The target is a PIN domain-containing protein from Nitrospirota.

Target sequence: MPYFYFDSTALIKRYSRERGTRIVNKLLVKRGKVILVPSQSLVELYAILANQTKKELLTRDDWYSAVFRFEQETLQGLYHFVTPTHETYLSVKELSLHHPQLRAGQLLHLALAIELKPLRLTMVSTDTALLECCRPYGIKQINPEDDQ

Starting minibinder: MKLYSFKIKDKKALFKRLYGYMRYKKKQGEDYTEEEVIDYFNKQYNISKERLKEALKEFKEFEGLSGEEFEAKLNQ

Co-folded model of the target and the binder:
């Protein structure tokens, strides 16, 4: 059973068409897969969609449509949300020393992915710094914007 | 595990969800009936079909509005 961890850079491609949307959509329709979404990505997705509307990359009508779609798919069980715990936050202390180039949000994604390592998950993200930091931990990566 | 409940707290929240449903269907080029909307919202949000029928009658004045017009009218 393949596990795919989506950060907000991957998740947004489902609800706003951009480079990598085709790959994200292929992963989301695979049978037998599990899509892991960190709970903070809910907030990040709403913020990204709002920002796209402000920049006129998305109409206000499209914003309502996209939000409805995301909530519908969440209620239908497309996503399995994973929530950082106190232990997750404590692990960031040591992790930050090994990856000083990562910002707080990236460190949290990495910490959570390491915690979930027994699932043998694939990190799906366009954040190349985050993806590179997954390698030492044996975490597979997909950048949906790569030529595939 | 219960992941998330997108509760509909009041009539404004219901109208926003109805608007989102209708804009999503329009973007997909899909038709829908009043019965389909009622069944969907009854099942997903546990709102009685009687309340949904009443809400849809009131919602008709919002159909076809742009997102900005919808929000302006909703907040009057």
């Amino acid at each position: 059973m393949p596990y795919f961890y989506f950060d907000s850079t991957a998740l947004i491609k489902r609800y706003s068409r951009e480079r990598g949307t085709r790959i994200v959509n292929k992963l989301l329709v695979k049978r037998g897969k599990v899509i892991l979404v960190p709970s903070q990505s809910l907030v990040e997705l709403y913020a990204i969609l709002a920002n796209q509307t402000k920049k006129e990359l998305l109409t206000r009508d499209d914003w309502y449509s996209a939000v409805f779609r995301f909530e519908q798919e969440t209620l239908q069980g497309l996503y399995h949300f994973v929530t950082p715990t106190h232990e997750t936050y404590l692990s960031v202390k040591e992790l930050s020393l090994h990856h000083p180039q990562l910002r707080a949000g990236q460190l949290l994604h990495l910490a959570l992915a390491i915690e979930l390592k027994p699932l043998r998950l694939t990190m799906v993200s366009t954040d190349t710094a985050l993806l590179e930091c997954c390698r030492p931990y044996g975490i597979k990566q997909i950048n949906p914007e790569d030529d595939q | 595990m219960k992941l998330y409940s997108f509760k509909i707290k009041d009539k404004k929240a219901l109208f926003k969800r109805l608007y989102g449903y209708m804009r999503y269907k329009k973007k997909q080029g899909e038709d829908y009936t009043e019965e389909e909307v009622i069944d969907y919202f009854n099942k997903q949000y546990n709102i009685s079909k009687e309340r949904l029928k009443e809400a849809l009658k009131e919602f008709k004045e919002f159909e076809g509005l742009s997102g900005e017009e919808f929000e302006a009218k909703l907040n009057q």

All structures and binding outcomes described here were predicted by computer, and none was measured.

Taken as a pair, G20A+Y24R appeared to disfavor predicted binding strongly. In the starting design, which was the first reference, Gly20 of the binder's first helix grazed the target's Tyr64, Ser65 and Phe68, while binder Tyr24 lay against Ser65, Phe68 and Arg69. The variant could not be placed reliably. An added methyl group may have crowded a close approach, or the new arginine may have been repelled by Arg69.

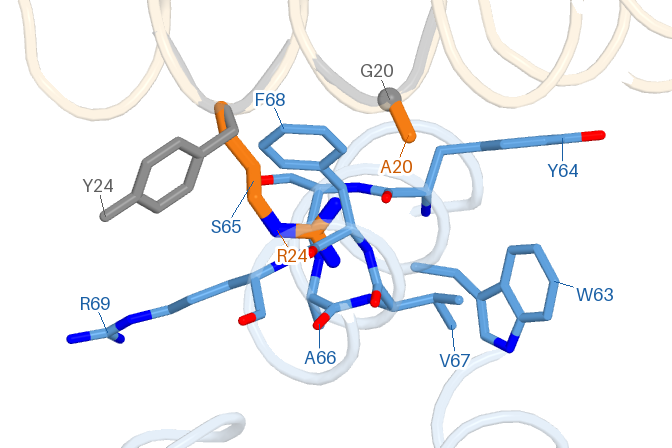
G20A+Y24R laid onto the reference pose near target Tyr64, Ser65, Phe68 and Arg69, with old side chains gray, new ones orange and target residues blue. In every panel, a dashed line is a polar contact in that particular model; the text counts only contacts that most of the models share.

With G67K+E71L in the fourth helix, predicted binding went down sharply. Binder Gly67 had made a backbone hydrogen bond to target Asp61, and binder Glu71 had formed a salt bridge with target Arg60 and a hydrogen bond to Tyr64. No dependable pose emerged, but leucine can make neither of those side-chain bonds, which was one plausible cause.

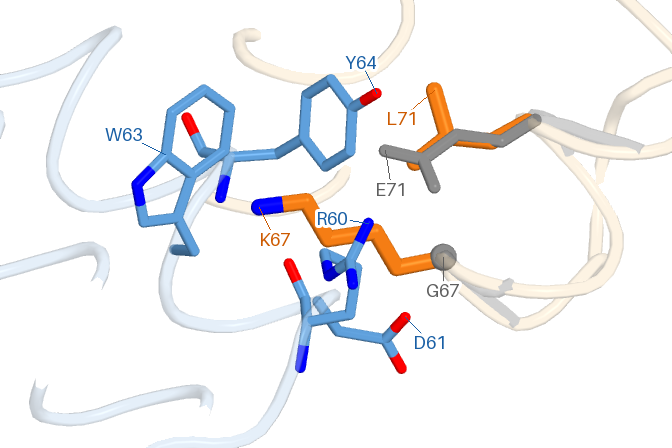
G67K+E71L laid onto the reference pose, with target Arg60, Asp61 and Tyr64.

Carrying F6I+R23A, the variant was predicted to bind more strongly and became the reference. In the binder's opening loop, Ile6 kept phenylalanine's contacts with target Glu71 and Leu75 but lost Thr74. In the first helix, Ala23 gave up arginine's salt bridge to target Asp61 and settled against Ser65. A small residue may have fitted better there, although neither replacement was tested alone.

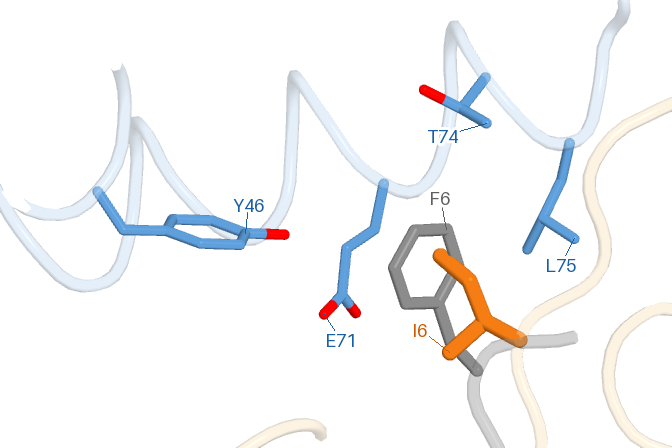
F6I, with target Glu71, Thr74 and Leu75.

Taken on its own, R17W appeared to disfavor modelled binding heavily. Arg17, in the binder's first helix, had formed a salt bridge with target Glu71. Tryptophan touched both Glu71 and Phe68 but offered no charge, and binder Ile6 lost contact with target Leu75. The added aromatic surface apparently could not make up for the ion pair.

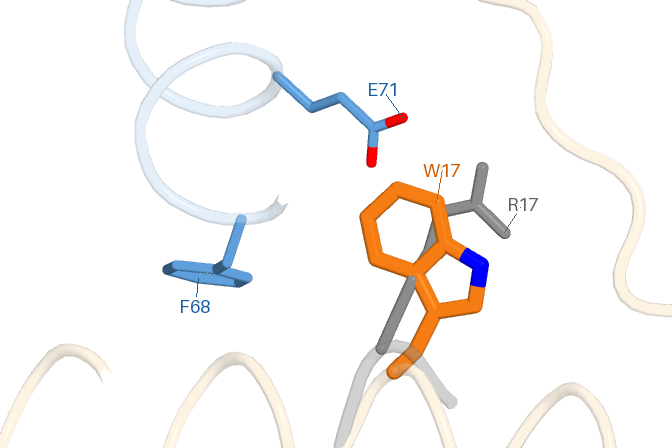
R17W, with target Phe68 and Glu71.

When R17P was made, predicted binding went down. Proline lost the salt bridge and made no lasting target contact, while binder Ile6 came away from target Glu71 and Leu75. Lacking a backbone NH, proline may also have strained the helix.

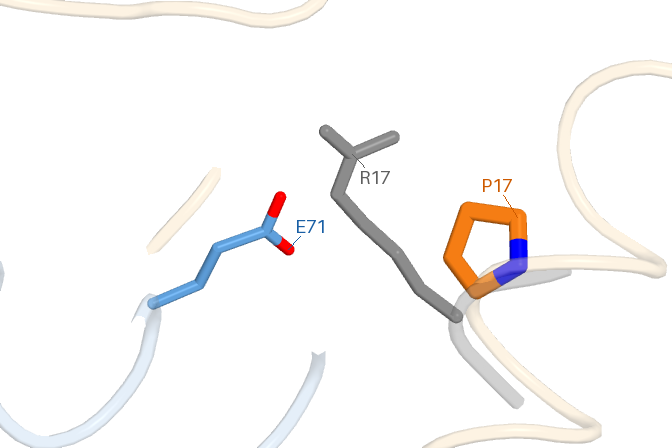
R17P, with target Glu71.

Carrying R17V+K27P, the variant was expected to bind more weakly than the reference. Binder Val17 touched target Phe68 instead of pairing with Glu71, and Pro27, later in the same helix, lost lysine's salt bridge to target Asp62. Removing two positive charges that faced acidic residues probably mattered, though their shares could not be separated.

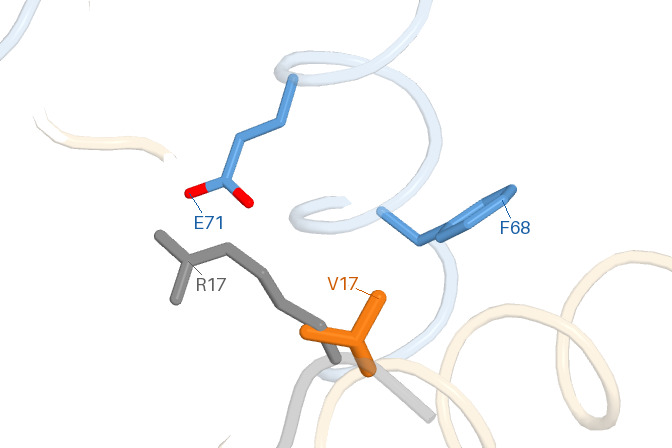
R17V, with target Phe68 and Glu71.

By itself, Y21F appeared to favor predicted binding, and it was carried forward. Either ring at this first-helix position rested on target Phe68, so removing the hydroxyl may have suited a nonpolar neighbor. The benefit could also have been indirect: binder Arg17 reached Phe68, binder Tyr40 left it and hydrogen-bonded to target Gln76, and binder Gln44 bonded to target Gln72.

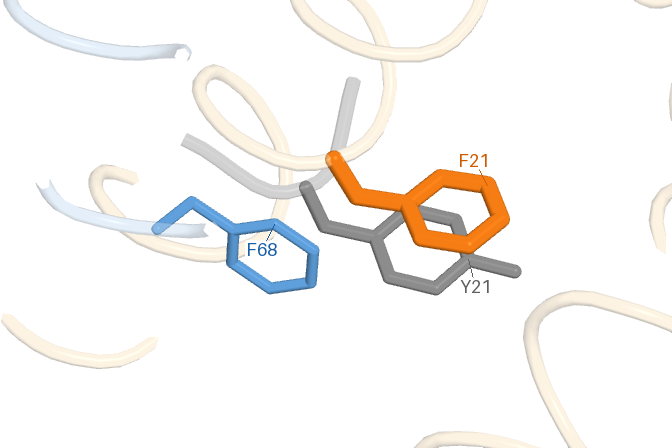
Y21F, with target Phe68.

With L3E+E71D, computed binding went up, and both replacements entered the reference. In the opening loop, Glu3 lost leucine's steady contact with target Phe81. The shorter binder Asp71 no longer packed against target Arg60, yet kept the salt bridge to it and the hydrogen bond to Tyr64. Binder Tyr4 gained target Leu75, but these contacts did not clearly explain the improvement.

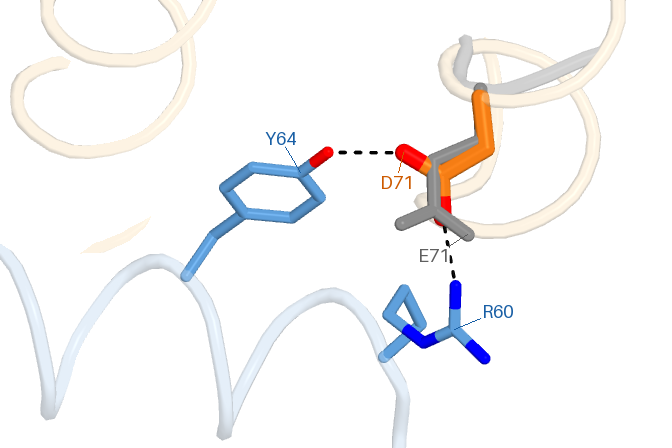
E71D, with target Arg60 and Tyr64.

Carrying R17Y+Q44L, the variant was predicted to be a much weaker binder. Binder Tyr17 offered target Glu71 a hydrogen bond in place of a salt bridge. In the second helix, Leu44 exchanged glutamine's hydrogen bond to target Gln72 for packing against Leu75. Either could have hurt, but every variant that removed the charge at position 17 had fared worse.

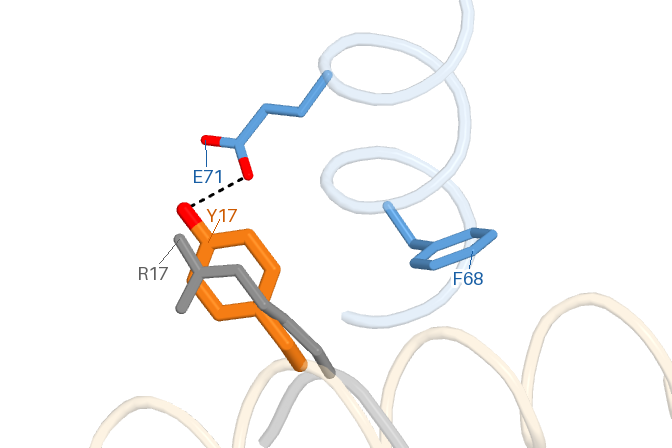
R17Y, with target Phe68 and Glu71.

Taken together, S5W+F70Y appeared to disfavor predicted binding strongly. Binder Ser5 had only brushed target Leu75, whereas Trp5 spread over Leu42, Thr74 and Phe81, and the adjacent binder Tyr4 lost Leu75 and Phe81. In the fourth helix, Tyr70 met target Tyr64 as phenylalanine had. Tryptophan may have displaced a useful neighbor, though the new hydroxyl at position 70 could also have been costly.

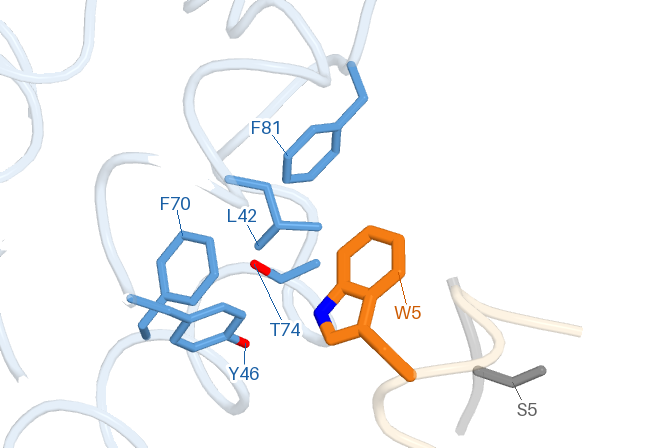
S5W, with the old binder laid onto the new pose near target Leu42, Thr74 and Phe81.

When I6F+F15L was made, predicted binding went up, giving a new reference. The restored binder Phe6 covered target Thr74 as well as Glu71 and Leu75. Binder Tyr4 left Leu75, gaining Leu42 and a hydrogen bond to Ser39, and binder Tyr24 regained target Phe68. Position 15, in the first helix, had no steady target contact with either residue, so any effect there was presumably indirect.

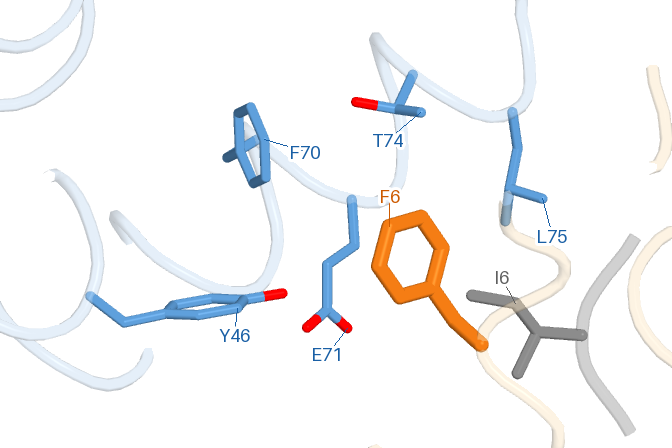
I6F, with target Glu71, Thr74 and Leu75.

Carrying G20V+A23L, the variant was expected to bind far more weakly. Binder Gly20 had skimmed target Tyr64, Ser65 and Phe68, and Ala23 had rested on Ser65. With both enlarged, no reliable pose was found, suggesting that this face of the first helix had little room to spare.

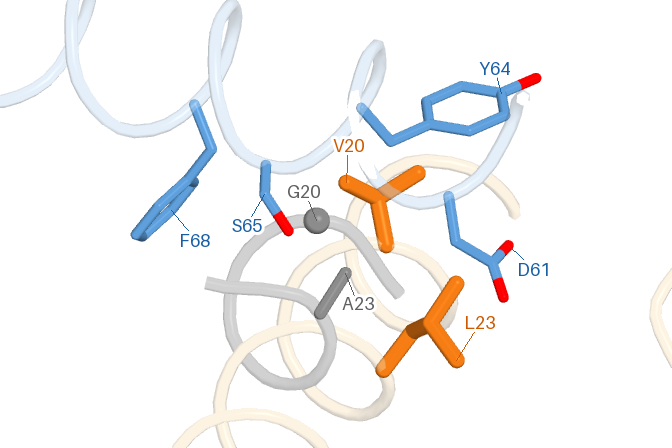
G20V+A23L, with target Asp61, Tyr64, Ser65 and Phe68.

As a pair, K16L+Y24R appeared to disfavor modelled binding heavily. In the first helix, Leu16 packed against target Tyr64, which lysine had only grazed. Binder Arg24 kept tyrosine's neighbors, Ser65, Phe68 and Arg69, but brought a positive charge close to that target arginine. Repulsion and the missing ring were plausible causes, although the replacement at position 16 could have contributed.

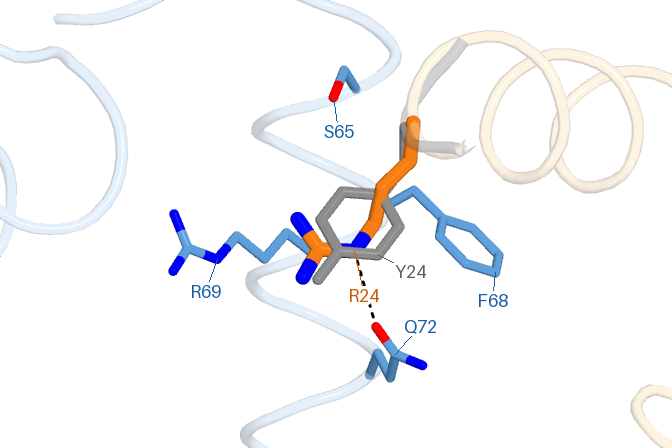
Y24R, with target Ser65, Phe68 and Arg69.

With A23N, predicted binding went down. Asparagine touched target Asp61 instead of Ser65, binder Tyr19 lost its packing against Asp61, and binder Glu68 came near that same negative charge. Even modest growth at position 23 seemed to disturb the fit.

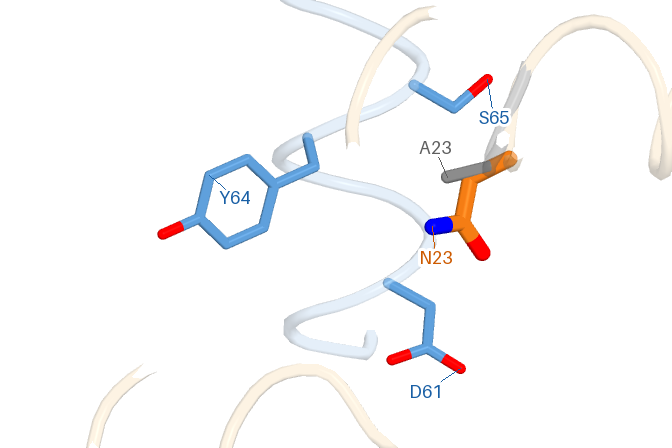
A23N, with target Asp61, Tyr64 and Ser65.

Carrying A23D+Y45M, the variant was predicted to bind much more weakly. Binder Asp23 hydrogen-bonded to target Ser65 but set its negative charge beside Asp61, and binder Tyr19 again lost its packing there. In the second helix, Met45 kept tyrosine's contact with target Leu75. Crowding and repulsion at position 23 offered a likely explanation, without excluding a cost from methionine.

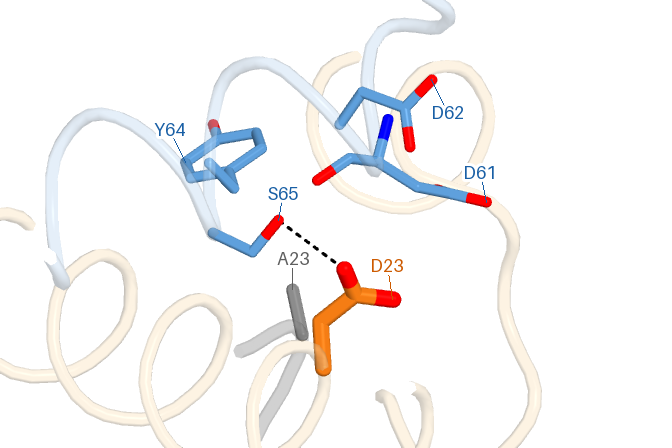
A23D, with target Asp61, Asp62 and Ser65.

In combination, Y24K+F70Y appeared to disfavor predicted binding strongly. Binder Tyr24 had covered target Ser65, Phe68 and Arg69, and binder Phe70 had rested on Tyr64, but the variant had no dependable pose. Like arginine, lysine may have been unwelcome near Arg69. However, F70Y had also been part of an earlier large loss, so the cause remained ambiguous.

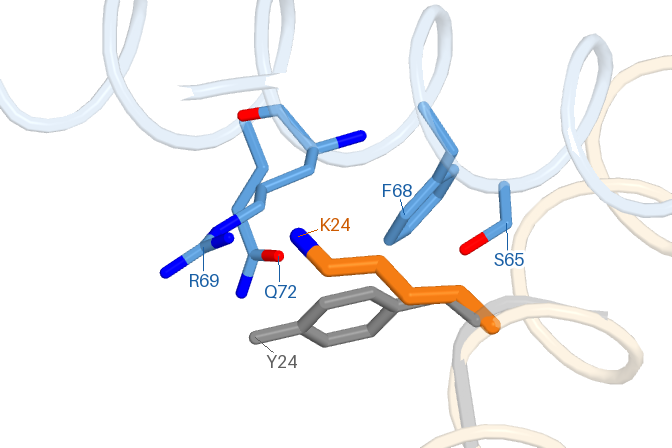
Y24K laid onto the reference pose, with target Ser65, Phe68 and Arg69.

When Y4F was made, computed binding stayed about level, and the reference was retained. Binder Phe4 lost the hydrogen bond to target Ser39 but still lay against Leu42 and Phe81, while binder Phe6 gained Leu42. The ring seemed to matter more than its hydroxyl.

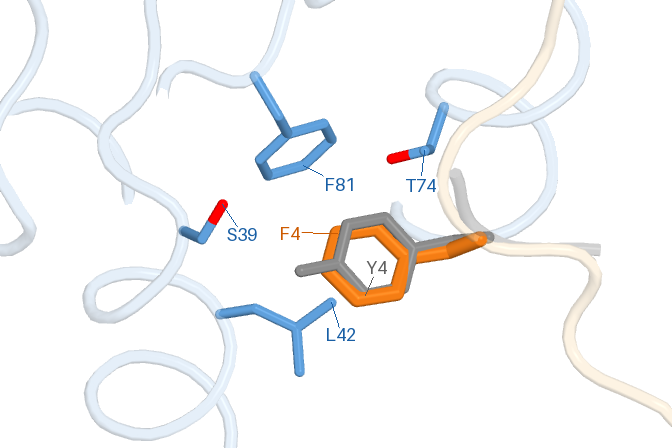
Y4F, with target Ser39, Leu42 and Phe81.

Carrying E3D+Y19F, the variant was predicted to bind much like the reference and was not adopted. Binder Glu3, by then touching target Phe81, lost that contact as aspartate. In the first helix, Phe19 kept tyrosine's packing against target Asp61 and Tyr64 without the hydrogen bond to Asp61. Neither lost interaction seemed essential.

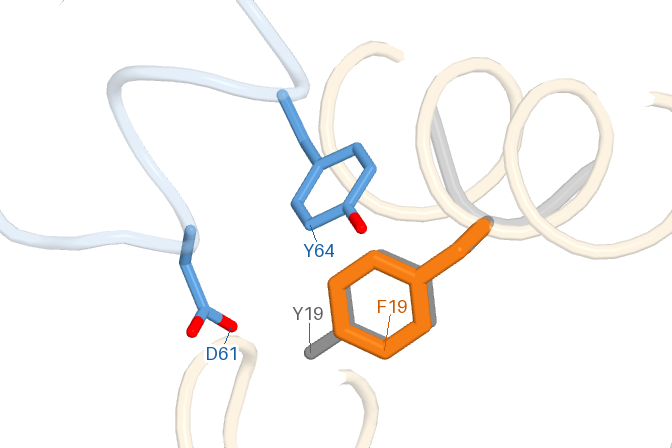
Y19F, with target Asp61 and Tyr64.

Taken together, E3L+F21Y appeared neutral for predicted binding, leaving the reference unchanged. Both restored starting residues and preserved contacts, binder position 3 with target Phe81 and position 21 with target Phe68. Since Y21F alone had helped earlier, its benefit may have depended on context or been offset here.

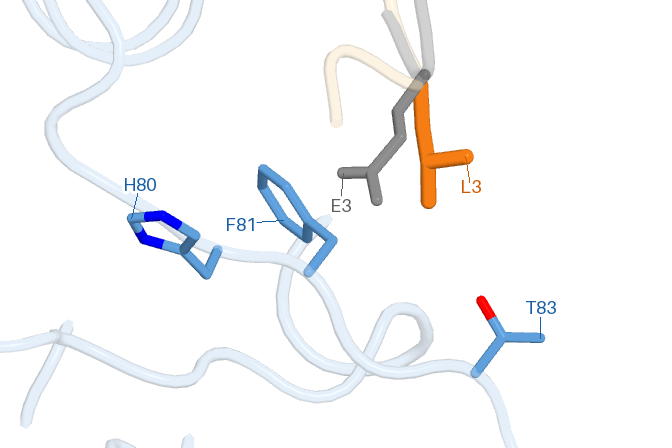
E3L, with target His80 and Phe81.

The best design overall was the reference established by I6F+F15L. It differed from the start by L3E+F15L+Y21F+R23A+E71D and was predicted to bind far better, with a confidently modelled interface.

Final sequence: MKEYSFKIKDKKALLKRLYGFMAYKKKQGEDYTEEEVIDYFNKQYNISKERLKEALKEFKEFEGLSGEEFDAKLNQ

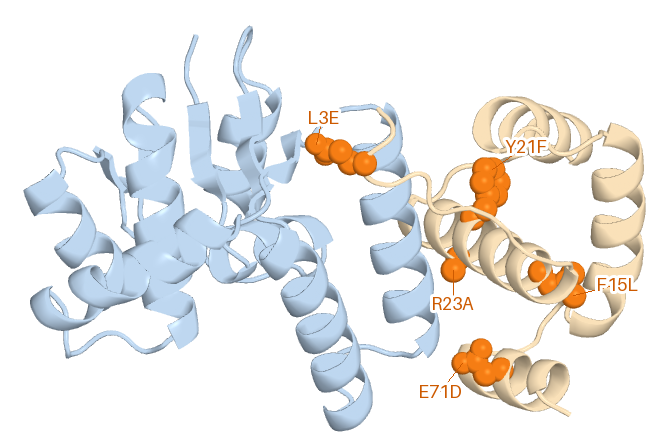
The whole final complex, with the target pale blue, the binder pale orange and side chains that differ from the start as orange spheres.

For this target, the predictions favored aromatic coverage of its helical face: binder Phe21, Tyr24 and Tyr40 around target Phe68, rings at binder positions 19 and 70 against target Tyr64, and binder Phe6 and Tyr45 at target Leu75. A ring at binder position 4 covered target Leu42 and Phe81. The hydroxyls at positions 4 and 19 seemed optional, and position 3 was tolerant.

They also favored small residues where the first helix approached the target closely, Gly20 and Ala23, and complementary charges: an acid at binder position 71 for target Arg60, and Lys27 for target Asp62. Binder Arg17 was preferred to every alternative tried, although its salt bridge to target Glu71 was not among the final design's steady contacts.

The predictions argued against bulk at binder positions 5, 20 and 23, negative charge at 23 beside target Asp61, positive charge at 24 beside target Arg69, and proline in the first helix. Many of these cautions rested on paired replacements, so they were less certain than the single-replacement lessons at positions 17 and 23.